Mutating a minibinder against a putative bacterial pterin-4-alpha-carbinolamine dehydratase

The target, a putative pterin-4-alpha-carbinolamine dehydratase from bacteria: MSLSDQHCTPCQGGVEPMAETAAREHLTALPEWELAEGGRRLRRARDFPDFARALDFVNRVGELAEREGHHPDLALGYGYVRIELYTHKIDGLHENDFILAAKIDRL

The starting design, a 63-residue minibinder: QSPFEILRELYEEIKKGDLSNKEFYKLVKKFIKKHGNKYLTLIDPNGGKGEKPPEIIIRAPDN

Folding the sequences together gives this model.
């Protein structure tokens, strides 16, 4: 079962963030993404022809995030979007972050 | 109110705009000021003086 076929679930408090080695294993399924902040963040950027298409993408990400109950941080600029994922409760990466990243790639 | 619901409202206001960077900046600044937003931040690297467009930062409410 691929990551994009799974669904995000509520993260329990007190769970340790994913170790960087495990995060890198998950990252092999997400070639357009990279780790940041010592493996505590998952990041990608996308380019678009103009602002309208970048904004449309942000709205589509928003709809997905609402359905999954898990949300990215976004930077919306003229012709680009930067995306950052992590789980606030653990200040690091969780399976949900990789699931949502895979779903974002299919938008 | 989540940042994505607020951003959807902004989209409905502008829709298919061929807005210049200055027009876009003014609209977004006005919109963010109106909604009093801890989740939406306007970053303007040139203080409104340059040709580089600003960024809208959308922070996740909770995960």
């Amino acid at each position: 079962m691929s990551l994009s076929d799974q669904h995000c679930t509520p993260c329990q408090g007190g769970v340790e963030p994913m170790a960087e080695t495990a995060a890198r294993e998950h990252l092999t399924a997400l070639p357009e993404w990279e780790l940041a902040e010592g493996g505590r963040r998952l990041r990608r950027a996308r380019d678009f022809p103009d602002f309208a298409r970048a904004l449309d993408f942000v709205n589509r990400v928003g709809e997905l995030a609402e359905r999954e109950g898990h949300h990215p941080d976004l930077a919306l600029g003229y012709g680009y979007v930067r995306i950052e994922l992590y789980t606030h409760k653990i200040d690091g990466l969780h399976e949900n972050d990789f699931i949502l990243a895979a779903k974002i790639d299919r938008l | 109110q989540s940042p994505f619901e607020i951003l959807r409202e902004l989209y409905e206001e502008i829709k298919k705009g061929d807005l210049s960077n200055k027009e876009f900046y003014k609209l977004v600044k006005k919109f963010i000021k109106k909604h009093g937003n801890k989740y939406l931040t306007l970053i303007d690297p040139n203080g409104g003086k340059g040709e580089k467009p600003p960024e809208i930062i959308i922070r996740a409410p909770d995960n």

The site on the target combined a helical face running from Phe51 to Glu66, a loop carrying His70 and His71, and an exposed strand from Asp73 to Gly77, with Tyr78 and Tyr80 just beyond. The binder laid Phe4, Leu7, Tyr11 and Ile14 of its first helix, plus Phe24 of its second, against the helical face. Its second strand paired with the target's strand through the backbones of Ile56 and Ile58, and its tail reached the histidine loop.

None of these binders was made or tested, and every structure and effect on binding here is a computed prediction. Each variant was built on, and compared with, the best design up to that point, called the working design.

1. Y11M was predicted to be harmless. In the binder's first helix, Tyr11 had rested on the target's Leu55 and Asn59, while methionine lay against Ala52, Leu55 and Asp56. A flexible nonpolar chain apparently served as well as the ring, but with nothing gained, tyrosine stayed.

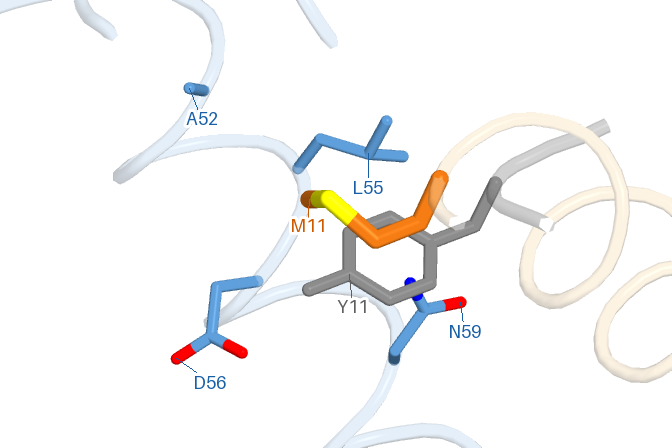
Y11M beside the target's Ala52, Leu55, Asp56 and Asn59, with the old side chain in gray, the new one in orange and target residues in blue. Dashes in these pictures mark polar contacts in a single prediction; some don't hold up in repeat predictions, and the text doesn't count them.

2. N63L ranked about level with the working design. Asn63, at the binder's tip, had hydrogen-bonded to the target's His70 and to the backbones of His71 and Tyr86. Leucine found no lasting contact. Losing those bonds at no evident cost suggests that they contributed little, as is common at a mobile chain end. The mutation was not kept.

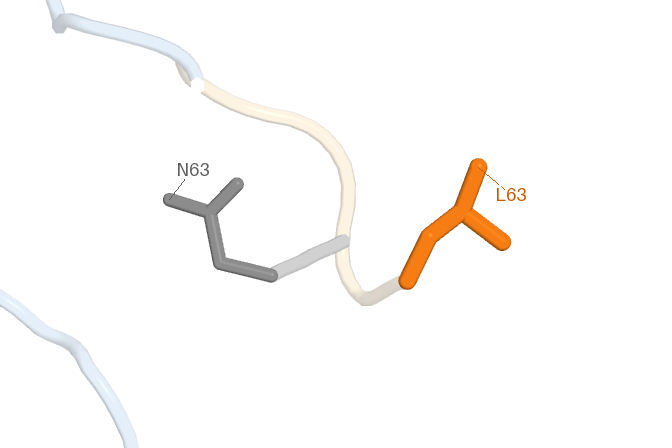
N63L, with the old binder laid onto the new pose and no target residue close enough to draw.

3. I56W came out behind in the prediction and was dropped. In the binder's second strand, both isoleucine and tryptophan made a backbone hydrogen bond with the target's Leu76 and packed against it, so the contacts do not explain the loss. Perhaps the indole was too bulky, or lacked the preference for strands that isoleucine's branched shape brings.

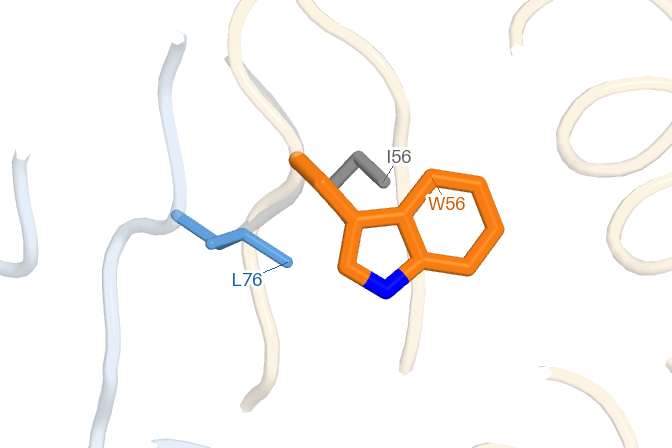
I56W next to the target's Leu76.

4. F4T+N21F+A60K+P61L ranked worse. The binder's Phe4 had covered the target's Gly62, His71 and Leu74, whereas threonine only grazed Glu66. Phe21 in the second helix reached the target's Phe51, Lys60 kept alanine's contacts, and Leu61 traded packing on the target's His71 for a backbone hydrogen bond to His88. Removing the large ring at position 4 is a plausible cause, though the four mutations cannot be separated. None was kept.

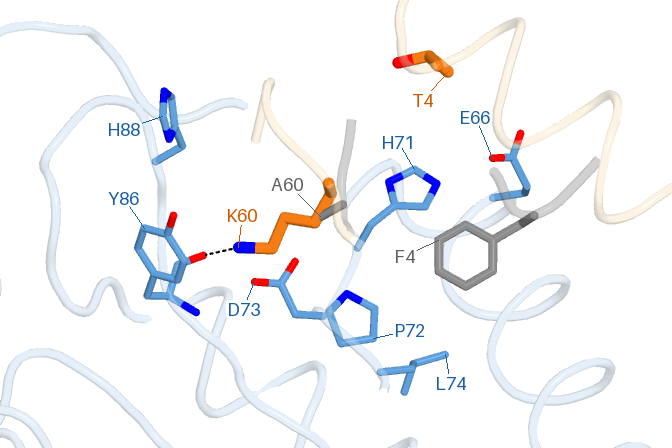
A60K and F4T, with target residues including Glu66, His71, Asp73 and Leu74.

5. G36K was predicted to be helpful. Neither glycine nor lysine at this binder loop position held a contact with the target, but in the first helix Arg8 now packed on the target's Asn59 and Leu10 on its Leu55. The effect was presumably indirect, perhaps because replacing a flexible glycine steadied the fold. Lys36 entered the working design.

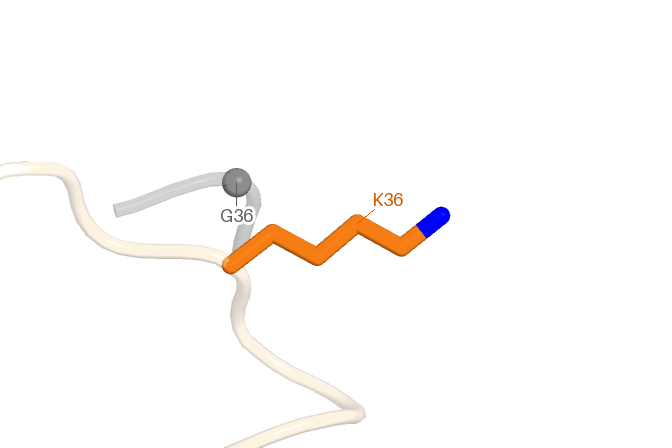
G36K, with no target residue near enough to be shown.

6. L10Q+Y11D+I57L+P61I was predicted to bind far more weakly. In the binder's first helix, Gln10 lost leucine's hold on the target's Leu55, and Asp11 kept Leu55 but let go of Ala52 and Asp56. Leu57 still met the target's Ala75, while Ile61 lost proline's contact with His71. Polar groups around a greasy leucine, one of them an acid near the target's Asp56, could account for the drop, but no single mutation can be blamed. The set was discarded.

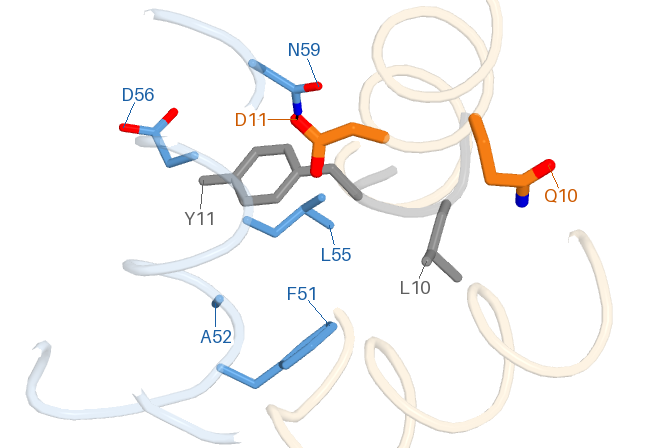
Y11D and L10Q facing the target's Phe51, Ala52, Leu55, Asp56 and Asn59.

7. R59K made no real difference to the ranking. Arginine and lysine, in the loop after the binder's second strand, each only brushed the target's Asp73. The swap preserved the positive charge and disturbed little, and arginine remained.

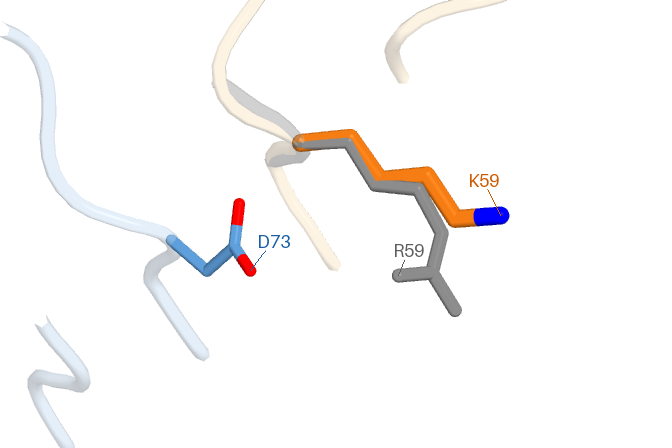
R59K near the target's Asp73.

8. F4M+Y11F+N21W+A60I was less likely to bind, by the model. The binder's Met4 kept the target's Gly62 but moved from the nonpolar Val58 and Leu74 toward Glu63 and Glu66. Phe11 held only the target's Leu55, Trp21 settled on Tyr78, and Ile60 lost alanine's backbone hydrogen bond to Asp73. The binder's Leu7, Arg8 and Leu10 also lost their contacts, so a less well seated first helix may have outweighed the gains elsewhere. The working design stood.

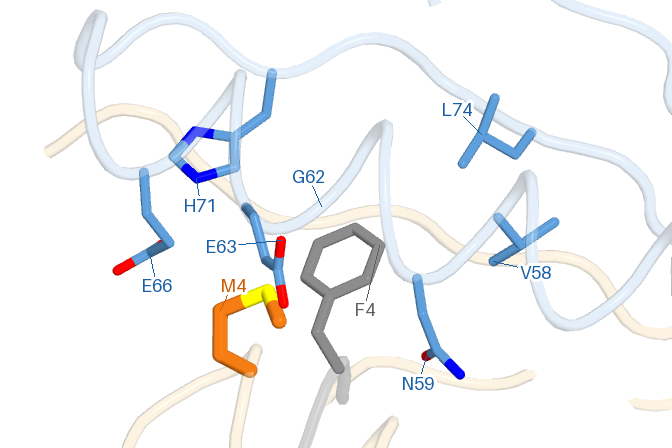
F4M among target residues including Val58, Gly62, Glu63, Glu66 and Leu74.

9. L7N ranked far worse. The binder's Leu7 had packed on the target's Leu55, but asparagine merely skimmed Leu55, Val58 and Asn59, and the binder's Arg8 and Leu10 lost their contacts too. An amide is costly to strip of water and gets little back from a hydrophobic surface, which probably explains why so modest a change in size mattered so much. Leucine was retained.

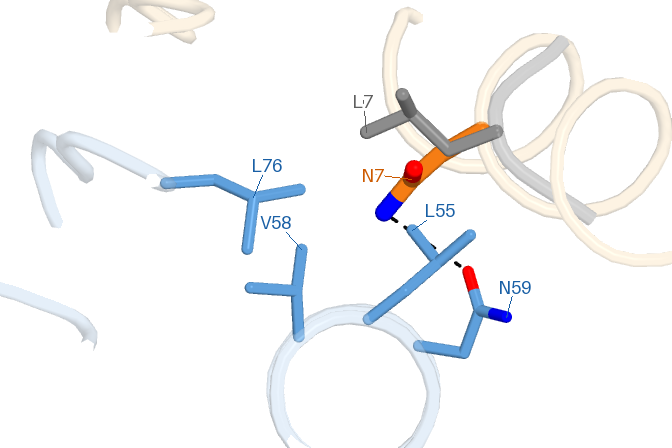
L7N with the target's Leu55, Val58, Asn59 and Leu76.

10. I58F came out far behind in the prediction. Phenylalanine preserved this binder strand residue's backbone hydrogen bond and packing with the target's Leu74, and reached Val58 and Leu76 as well. Elsewhere, however, the binder's Arg8, Phe24 and Glu55 each lost a contact. The ring may have wedged the two proteins apart, a reminder that touching more residues need not mean fitting better. Isoleucine stayed.

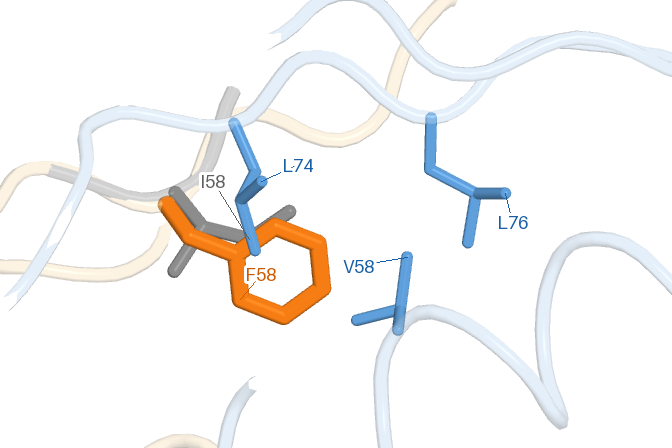
I58F against the target's Val58, Leu74 and Leu76.

11. P54W was predicted to bind much more tightly. Pro54, in the loop just before the binder's second strand, had hardly reached the target's Leu76 and Gly77, whereas tryptophan packed on the target's Phe51. The binder's Ile14 also gained the target's Leu55, and its Asn21 and Lys52 met Tyr78, although Pro53 left that tyrosine. Covering an exposed aromatic ring with a broad indole is the likeliest source of the gain. Trp54 joined Lys36 in the working design.

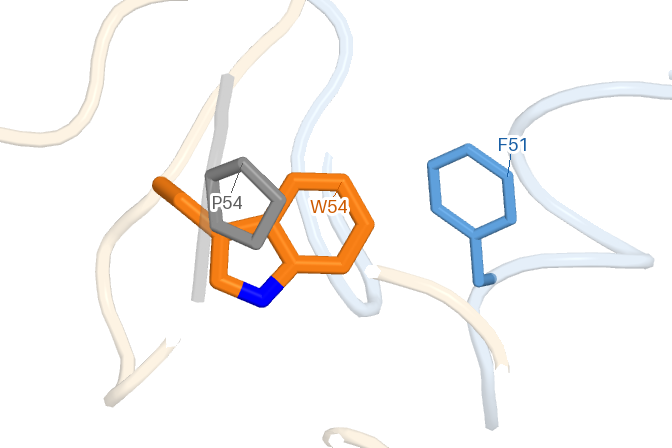
P54W beside the target's Phe51.

12. Y11S left the prediction essentially unchanged. Serine gave up the binder tyrosine's packing on the target's Leu55 and Asp56 and hydrogen-bonded to Asn59 instead, while the binder's Leu10 picked up the target's Phe51. Position 11 seemed not to need a large side chain. Tyrosine was left in place.

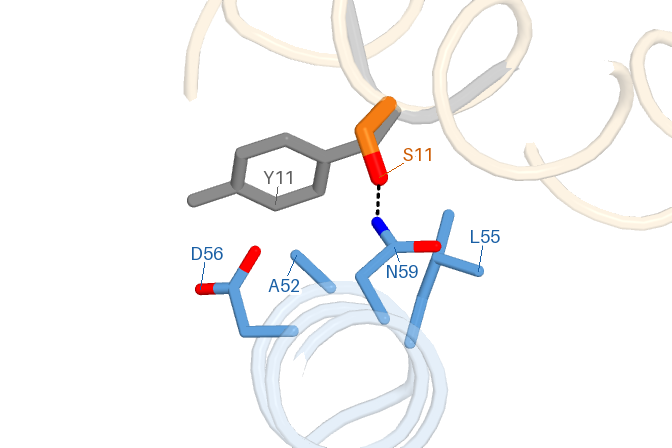
Y11S with the target's Ala52, Leu55, Asp56 and Asn59.

13. F24I+G48P+E55W+A60K ranked better. In the binder's second helix, Ile24 kept the target's Phe51 but not Tyr78, and Pro48 stayed clear of the interface. Trp55 surrendered glutamate's hydrogen bond to the target's Tyr80 and salt bridge with Arg82 for only glancing contact. In the binder's tail, Lys60 formed a salt bridge with the target's Glu66, Arg59 formed one with Asp73, and Asp62 hydrogen-bonded to His70. This charge pairing may have helped, but it was not isolated, and A60K had also been part of variant 4, which ranked worse. All four mutations were carried forward.

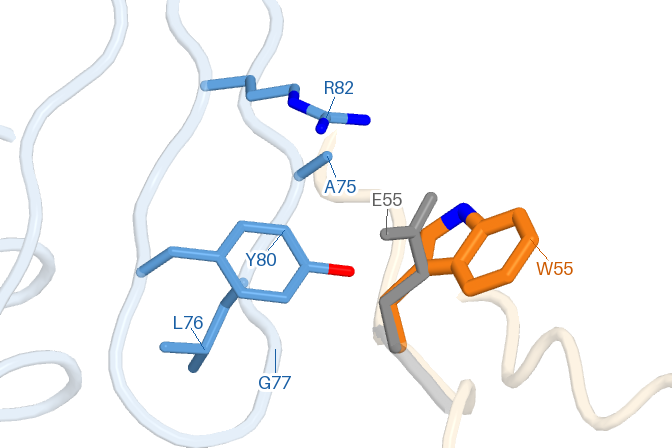
E55W with the target's Ala75, Leu76, Gly77, Tyr80 and Arg82.

14. Y11W came out even with the working design and was not adopted. Tryptophan packed on the target's Leu55 and Asp56, as the binder's tyrosine had, without reaching Ala52. With methionine, serine and tryptophan all tolerated, this position probably sat at the rim of the interface, where size mattered little.

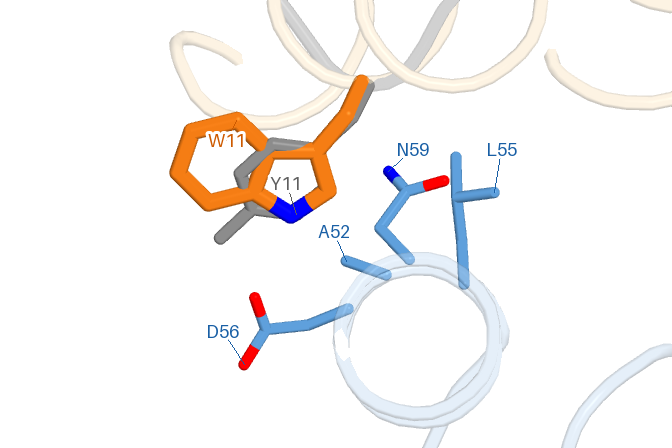
Y11W alongside the target's Ala52, Leu55, Asp56 and Asn59.

15. K52Y+W54L+R59K+K60A was predicted to be very harmful. In the loop before the binder's second strand, Tyr52 met the target's Tyr80 where lysine had met Tyr78, and Leu54 still touched Phe51, though with a smaller side chain. In the tail, Lys59 and Ala60 lost the salt bridges to the target's Asp73 and Glu66, and the binder's Asp62 came away from His70 and His71. Losing the indole, the charge pairs or both could explain the result. Nothing was kept.

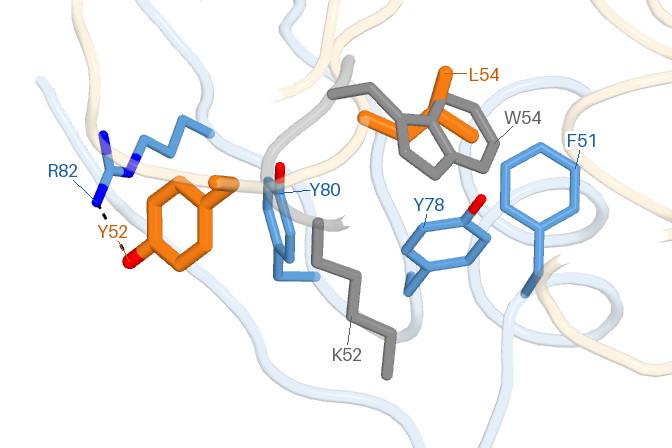
W54L and K52Y with the target's Phe51, Tyr78, Tyr80 and Arg82.

16. N21D+W54P+R59K+K60Y also fell behind in the prediction. The binder's Asp21 added a hydrogen bond to the target's Tyr78, but Pro54 left Phe51 for Ala75 and Tyr80, and both salt bridges in the tail disappeared. The binder's Trp55 moved onto the target's Phe51, suggesting that the strand had shifted, and its Ile14 lost Ala52 and Leu55. The substitute tryptophan contact evidently did not make up for the combined losses, and the variant was set aside.

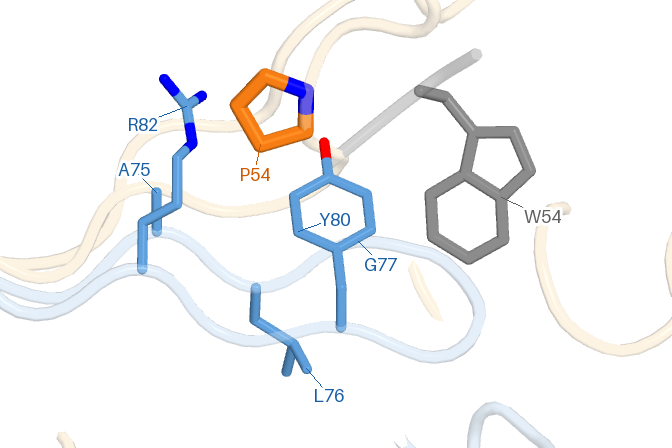
W54P, with the old binder laid onto the new pose, near the target's Ala75, Leu76, Gly77, Tyr80 and Arg82.

17. L7R+V28A+I56E+I58T was far less likely to bind, by the model, which could not place it on the target with any confidence. The binder's Leu7, Val28, Ile56 and Ile58 had packed on the target's Leu55, Phe51, Leu76 and Leu74, respectively. Making them charged, polar or smaller all at once presumably dismantled the hydrophobic center of the interface, though no new contacts could be read. The working design was unchanged.

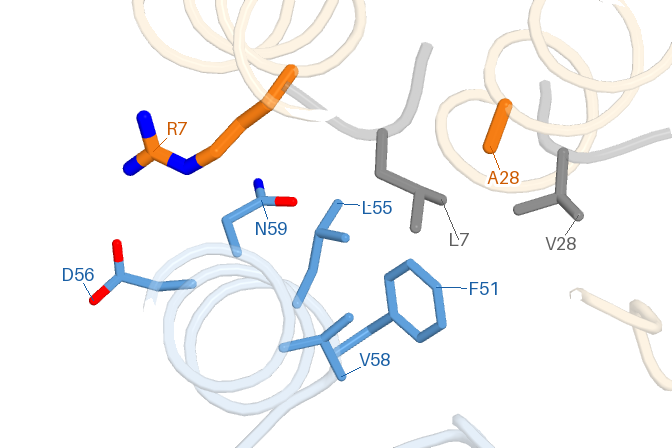
L7R and V28A, with the variant laid onto the earlier design's pose, near the target's Phe51, Leu55, Asp56, Val58 and Asn59.

18. F4Q ranked far worse and was rejected. Glutamine still lay on the target's Gly62, as the binder's phenylalanine had, but farther along the helix Arg8 lost the target's Asn59 and Ile14 lost its Leu55. Glycine leaves a shallow hollow on a helix, and a flat nonpolar ring probably filled it better than a flexible amide. That reading also fits variants 4 and 8, which gave up the same ring.

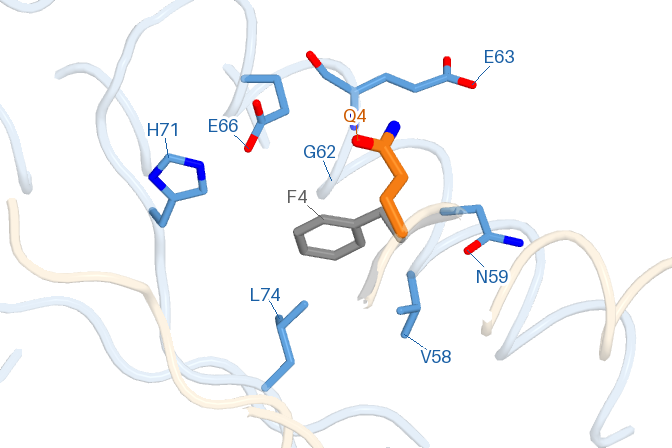
F4Q with target residues including Val58, Gly62, Glu66, His71 and Leu74.

19. T41S+W54P+W55E+I57R was predicted to bind more weakly. Position 41, in the binder's first strand, stayed away from the target. Glu55 regained its hydrogen bond to the target's Tyr80, and Arg57 packed on Ala75, but Pro54 gave up Phe51 and the binder's Ile14 again lost the target's Ala52 and Leu55. The loss of Trp54 is the natural suspect, given variant 11, although it came with other changes here. These mutations were dropped.

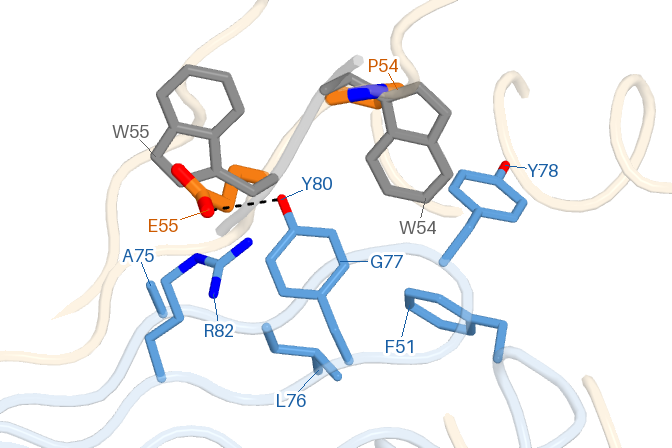
W55E and W54P with target residues including Phe51, Ala75, Tyr78, Tyr80 and Arg82.

The best design overall was variant 13, carrying F24I+G36K+G48P+P54W+E55W+A60K. It ranked far better than the start, and its interface was predicted with confidence.

The final sequence: QSPFEILRELYEEIKKGDLSNKEIYKLVKKFIKKHKNKYLTLIDPNGPKGEKPWWIIIRKPDN

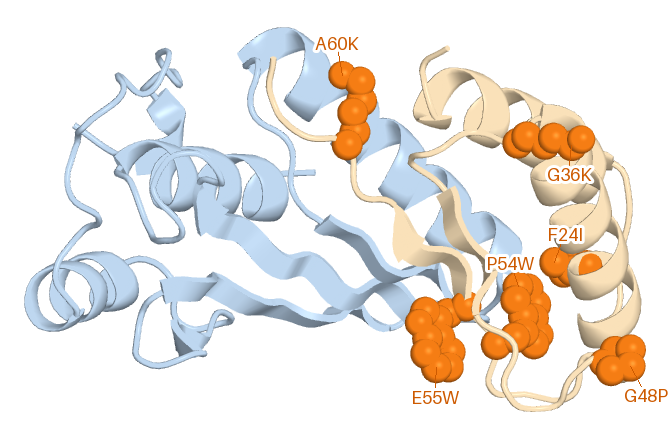
The whole final complex, with the target in pale blue, the binder in pale orange and the side chains that differ from the start as orange spheres.

For this target, the predictions favor a binder that covers the hydrophobic surface around Phe51, Leu55, Leu74 and Leu76 while pairing with the exposed strand. The clearest gain came from tryptophan at binder position 54, on the target's Phe51. The first helix did best with phenylalanine at position 4, over the target's Gly62, and leucine at position 7, on its Leu55. In the binder's strand, isoleucine was preferred at positions 56 and 58, whose backbones bonded to the target's Leu76 and Leu74. The binder's Leu10, Ile14, Ile24 and Val28 completed the nonpolar cover, though none was tested alone.

At the edge, the predictions lean toward positive charges at binder positions 59 and 60, opposite the target's Asp73 and Glu66, on evidence from combined mutations only. Lysine was favored over glycine at position 36, away from the site, while positions 11 and 63 tolerated the single swaps tried. The changes the predictions argue against are polar side chains at binder positions 4 and 7, bulky aromatics at 56 and 58, and giving up the tryptophan at 54.